Mutating a minibinder against an ABM domain-containing protein from Ilyonectria

Target sequence: MGIELPPIPEGEFIIIGTVYAKPEYLEEIKHLMRRSLQLAESEPGVLDLVVSYHPDEPTTFYAYERYTGREAYEKHTASKEFLEFSNCDFFARPPFIKVTQKI

Starting binder sequence: SAAEDEFYDLLIRAPVLGNKARNAGGATEADEAEHESLMRQIEEVSKSLSPDLQQKSEERRASYRADMEALQ

In silico complex, binder last:
């Protein structure tokens, strides 16, 4: 399983994503996401990476990811932490992803 | 905590082993040995965890063992 992305614009951009967890693997997928969040803290090209959810819908997560550019995104997504997340079998359905730019 | 982090690191490895064996058409003896070693590590780490996580350890290990047996 992989995550495909629409064309990335030049310069700074934002990923808006939705992650759907299998309920029986909820804590496992949260663990994987937290490891990616921890990695991002050490990556100057990752300007923001926030994953949030509403407590009444505990298996759906919303990601806001802001990158300085394609190189930063490629570095983050080539990491062990990200690859373990993106390749896990804990998704109830494929993640939804939008590539956006700040106005 | 460090022990909870290790517990979840171990838990995420079990489905990876199962998927590898399934994609290869079945579990080898090496796959089964690695899987059993992983189950023992999960059990050992869980002894220092909360009662809720000890119960999760037992349930998950039973589920993963059943999944591996189905691949034999």
């Amino acid at each position: 399983m992989g995550i495909e992305l629409p064309p990335i614009p030049e310069g700074e951009f934002i990923i808006i994503g939705t992650v759907y967890a299998k309920p029986e693997y909820l804590e496992e997928i949260k663990h994987l996401m937290r490891r990616s969040l921890q990695l991002a803290e050490s990556e100057p090209g990752v300007l923001d990476l926030v994953v949030s959810y509403h407590p009444d819908e505990p298996t759906t997560f919303y990601a806001y990811e802001r990158y300085t550019g394609r190189e930063a995104y490629e570095k983050h997504t080539a990491s062990k932490e990200f690859l373990e997340f993106s390749n896990c079998d804990f998704f109830a359905r494929p993640p939804f992803i939008k590539v956006t730019q700040k106005i | 905590s460090a022990a909870e982090d290790e517990f979840y690191d171990l838990l995420i490895r079990a489905p990876v082993l199962g998927n590898k064996a399934r994609n290869a058409g079945g579990a080898t003896e090496a796959d089964e040995a690695e899987h059993e070693s992983l189950m023992r590590q999960i059990e050992e780490v869980s002894k220092s965890l909360s009662p809720d996580l000890q119960q999760k350890s037992e349930e998950r290990r039973a589920s993963y063992r059943a999944d591996m047996e189905a691949l034999q």

The structures and binding effects here are computed, so experiments might show something different.

Q: In the binder's first helix, Asp9 hydrogen-bonds to target His31 and forms a salt bridge with Arg35, while Ile12 packs against target Glu28, Leu32 and Phe90. What does D9E+I12M do?

A: Predicted binding is reduced, and the mutant has no reliable pose. Both side chains lengthen and may fit poorly, but their effects cannot be separated. The starting design remains the baseline.

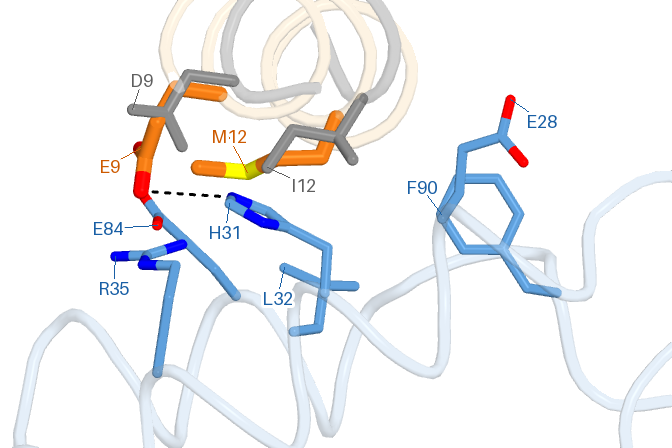
D9E+I12M near target His31, Arg35, Leu32 and Phe90, with old side chains gray, new ones orange and target residues blue. Dashes in these pictures mark polar contacts in a single prediction; a bond that most other predictions lack is treated as absent in the text.

Q: Lys56, in the binder's third helix, forms a salt bridge with target Glu28, which Ile12 also touches. How does I12V+K56E fare?

A: The modelled interaction gets weaker, with no dependable placement. Glu56 would plausibly repel Glu28, though the mutation is not tested alone.

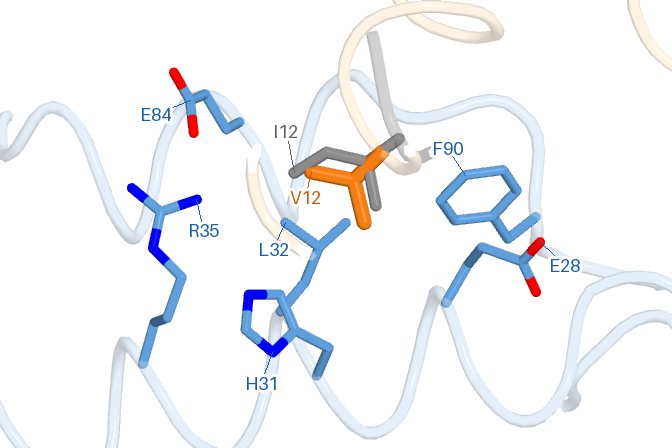
I12V near target Glu28, Leu32 and Phe90.

Q: Like Lys56, binder Arg60 pairs with target Glu28, and it also hydrogen-bonds to the backbone of Glu24. What about K56R+R60I?

A: This mutant is expected to be a weaker binder, and its pose is uncertain. Position 56 stays positive, but isoleucine can make neither of Arg60's polar contacts, which is the likelier cause.

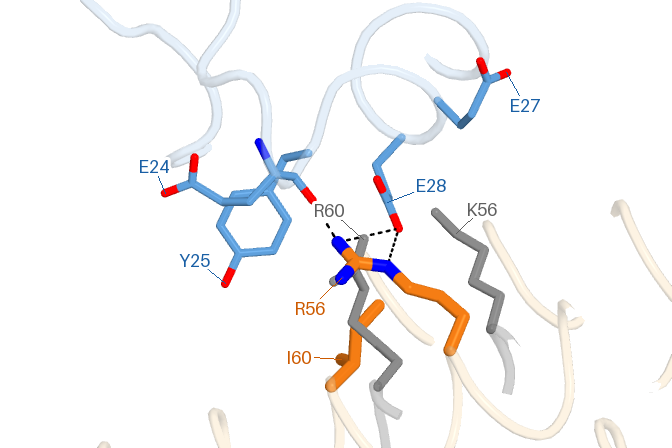
K56R+R60I near target Glu24, Tyr25, Glu27 and Glu28.

Q: D9N+R60M changes the binder's salt-bridge partners for target Arg35 and Glu28. What follows?

A: The predicted effect is negative, and no convincing complex emerges. Both replacements are neutral, so losing the charge pairs is a reasonable explanation.

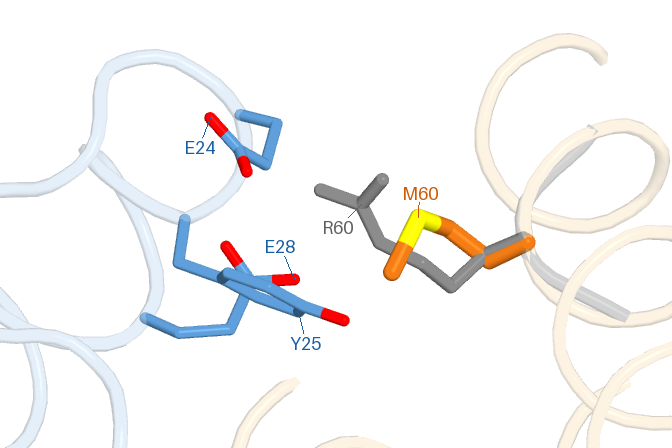
R60M, laid onto the earlier design's pose, near target Glu24, Tyr25 and Glu28.

Q: Binder Asp5 grazes target His31, and Tyr8 packs against Glu27 and His31. What happens with D5T+Y8N?

A: The mutant is inferior by the score and cannot be placed with confidence. Asparagine may be too small to replace the aromatic ring's packing, though Thr5 could contribute.

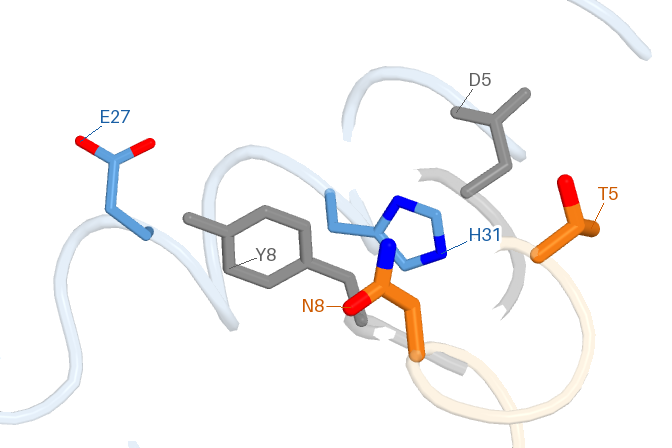
D5T+Y8N near target Glu27 and His31.

Q: Binder Asp9 holds target His31 and Arg35, while Tyr64, in the third helix, rests on target Tyr25. How does D9P+Y64F compare?

A: Predicted binding is reduced, without a trustworthy pose. Proline removes the carboxylate and tends to disrupt helices, making it a likelier culprit than the loss of Tyr64's hydroxyl.

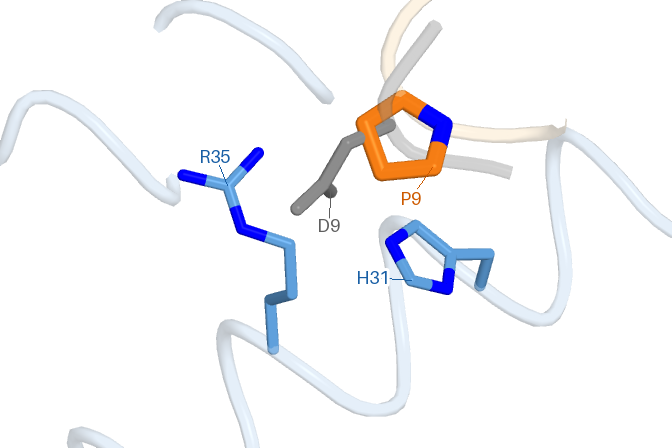
D9P near target His31 and Arg35.

Q: Binder Ile12 touches target Glu28, Leu32 and Phe90, and Pro15 also lies against Phe90. What does I12V+P15N do?

A: The modelled interaction gets stronger, and this mutant becomes the baseline. Val12 keeps Leu32 and Phe90 but leaves Glu28, while Asn15 still packs on Phe90. Removing a proline may relax the first helix, although neither mutation can be credited separately.

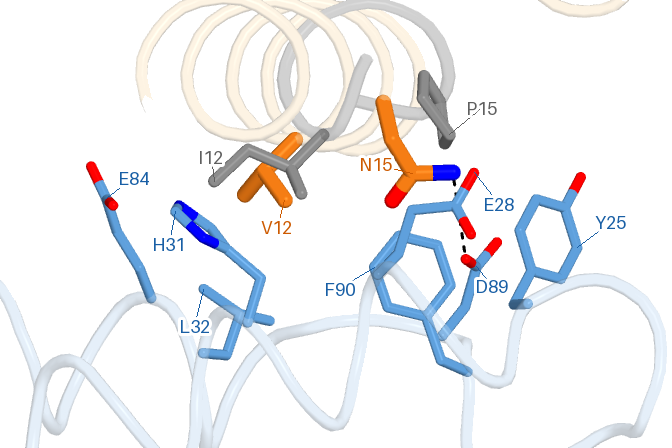
I12V+P15N near target Glu28, Leu32, Asp89 and Phe90.

Q: In this baseline, binder Asp5 packs on target His31 and Leu11 on Glu28. What is the effect of D5Q+L11N?

A: The mutant is expected to be a much weaker binder, and its pose is unreliable. Trading leucine for a small polar residue that favors helices less may cost packing, but Gln5 may share the blame.

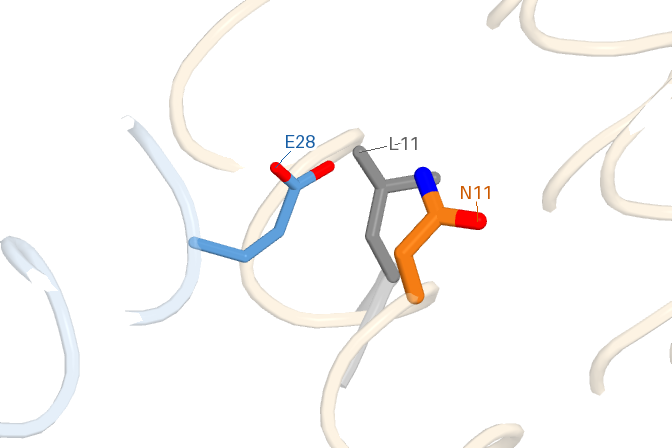
L11N near target Glu28.

Q: Lys20, in the binder's first helix, has no consistent contact with the target. Does K20Q matter?

A: Predicted binding is greatly improved, and K20Q joins the baseline. Gln20 packs against target Asn87. A neutral amide may suit this polar spot better than a positive charge, though that contact hardly explains so large a gain.

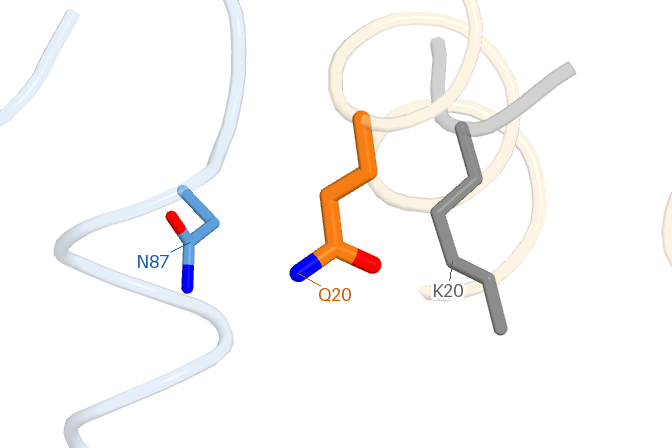
K20Q near target Asn87.

Q: Binder Arg60 now packs on target Tyr25, besides bonding to the Glu24 backbone and pairing with Glu28. What does R60F do?

A: The predicted effect is strongly negative, with no credible pose. Phenylalanine could offer packing, but it lacks the charge and hydrogen-bond donors that this acidic patch appears to need.

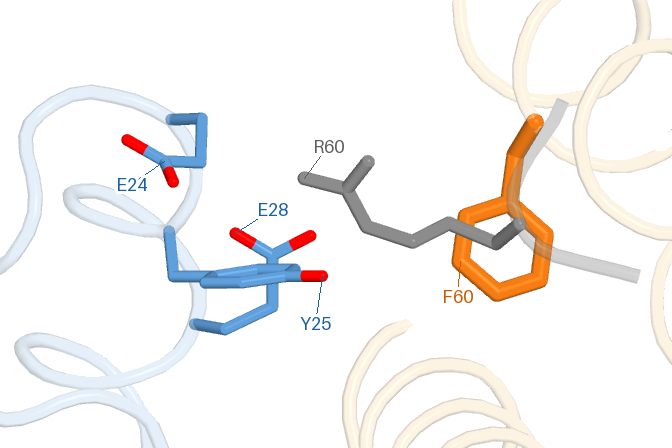
R60F near target Glu24, Tyr25 and Glu28.

Q: Binder Asp9 hydrogen-bonds to target His31, with a backbone bond as well, and pairs with Arg35. How does D9E fare alone?

A: The modelled interaction gets weaker. Glu9 keeps a His31 hydrogen bond and the salt bridge, but loses the backbone bond and approaches the like-charged target Glu84. Binder Val12 trades Glu84 for Glu28, and Asn15 loses target Asp89 as Asn19 gains a hydrogen bond to it. The extra length seems to unsettle the helix's fit.

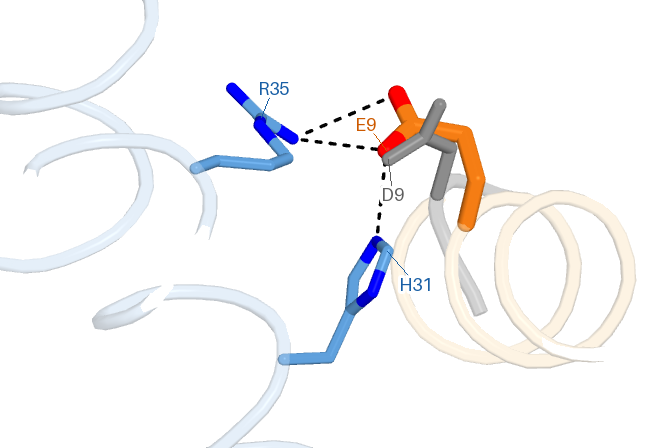
D9E near target His31 and Arg35.

Q: Binder Tyr8 packs on target Glu27, Glu28 and His31, while Asn19 touches Asp89 and hydrogen-bonds to the Asn87 backbone. What about Y8F+N19Q?

A: This mutant is inferior by the score. Phe8 keeps the same packing partners, but Gln19 retains only Asp89, so the lost hydrogen bond may be responsible. Elsewhere, binder Lys56 gains a salt bridge with target Glu27, while binder Arg13 comes near the like-charged target Lys80.

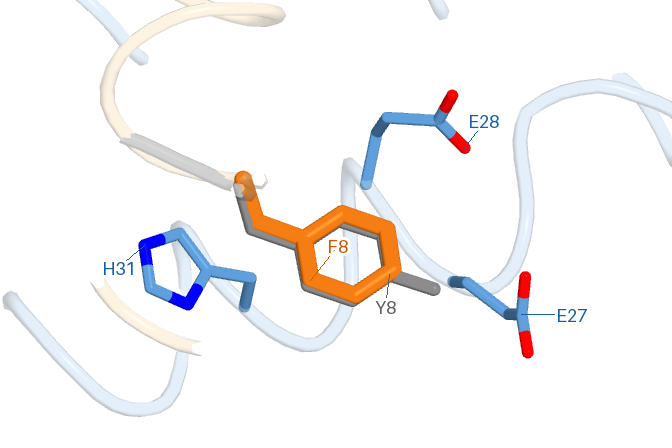
Y8F near target Glu27, Glu28 and His31.

Q: R60H puts an imidazole where the binder's arginine meets target Glu24, Tyr25 and Glu28. What results?

A: Predicted binding is sharply reduced. His60 makes no lasting contact, probably because it is shorter and mostly uncharged. Binder Lys56 picks up the Glu24 backbone bond, evidently without compensating, while Val12 trades target Glu84 for Glu28 and Asn15 loses Asp89.

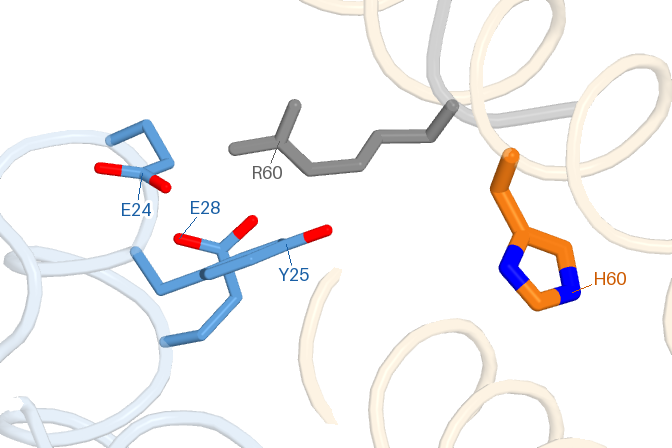
R60H near target Glu24, Tyr25 and Glu28.

Q: In the binder's third helix, Gln55 has no regular target contact, and Tyr64 now only brushes target Tyr25 and Phe90. What does Q55A+Y64H do?

A: The mutant is expected to be a stronger binder and becomes the baseline. Neither new residue touches the target steadily, so the contacts do not explain the gain. Alanine's preference for helices is one possibility.

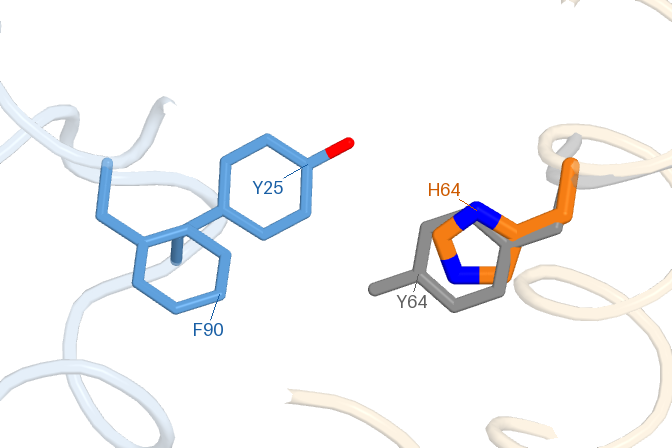
Y64H near target Tyr25 and Phe90.

Q: Binder Arg13 lightly touches target Glu84, and His64 has no settled partner. How does R13E+H64Y compare?

A: The predicted effect is negative. Glu13 forms a salt bridge with target Lys80 but sits close to Glu84, and Tyr64 just skims Tyr25. Repulsion may outweigh the new bridge, or restoring tyrosine may undo the earlier gain.

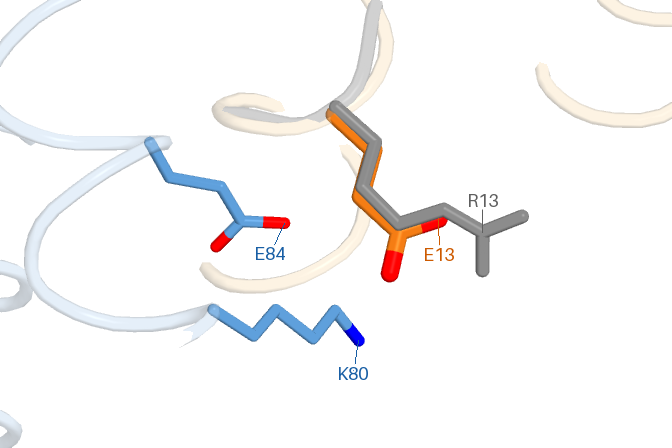
R13E near target Lys80 and Glu84.

Q: R60G+H64Y removes the binder side chain that meets target Glu24, Tyr25 and Glu28, and replaces the uninvolved His64. What happens?

A: The modelled interaction gets much weaker. Neither new residue holds a contact, the pose shifts, and binder Val12 and Asn15 lose target Glu84 and Asp89, respectively. Losing arginine is the probable cause, consistent with the other mutants at position 60.

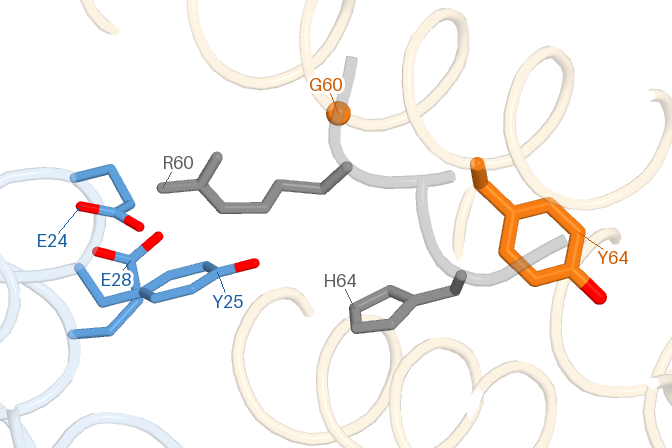
R60G+H64Y near target Glu24, Tyr25 and Glu28.

The best design carries I12V+P15N+K20Q+Q55A+Y64H. It is expected to be a much stronger binder than the start, and its interface is modelled with confidence.

Final binder sequence: SAAEDEFYDLLVRANVLGNQARNAGGATEADEAEHESLMRQIEEVSKSLSPDLQAKSEERRASHRADMEALQ

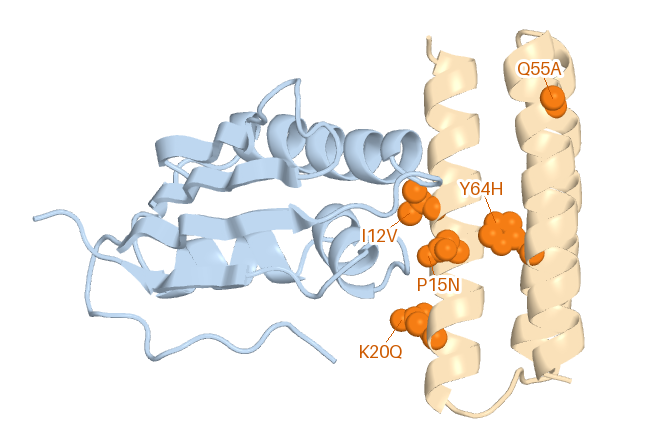
The final complex, with the target pale blue, the binder pale orange and side chains that differ from the start as orange spheres.

The predictions favor positive side chains on the binder's third helix, with Lys56 and especially Arg60 pairing with target Glu28. On the first helix, they favor a short acid at 9 for target His31 and Arg35, an aromatic ring at 8 against Glu27, Glu28 and His31, leucine at 11 against Glu28, and a compact hydrophobic residue at 12 against Leu32 and Phe90.

Further along, binder Asn15 and Asn19 hydrogen-bond to the backbone of target Asp89 and Asn87, respectively. Binder Val16 packs on Glu84, Asn87 and Cys88, and Arg22 pairs with Asp89, though neither is varied here. Glutamine is clearly preferred to lysine at 20, even though it is not among the final model's steady contacts.

The predictions argue most firmly against replacing Arg60 or lengthening Asp9. On the weaker evidence of paired mutations, they also discourage proline in the first helix's binding face, asparagine at 8 or 11, glutamine at 19, and acids at 13 or 56, near the target's own glutamates.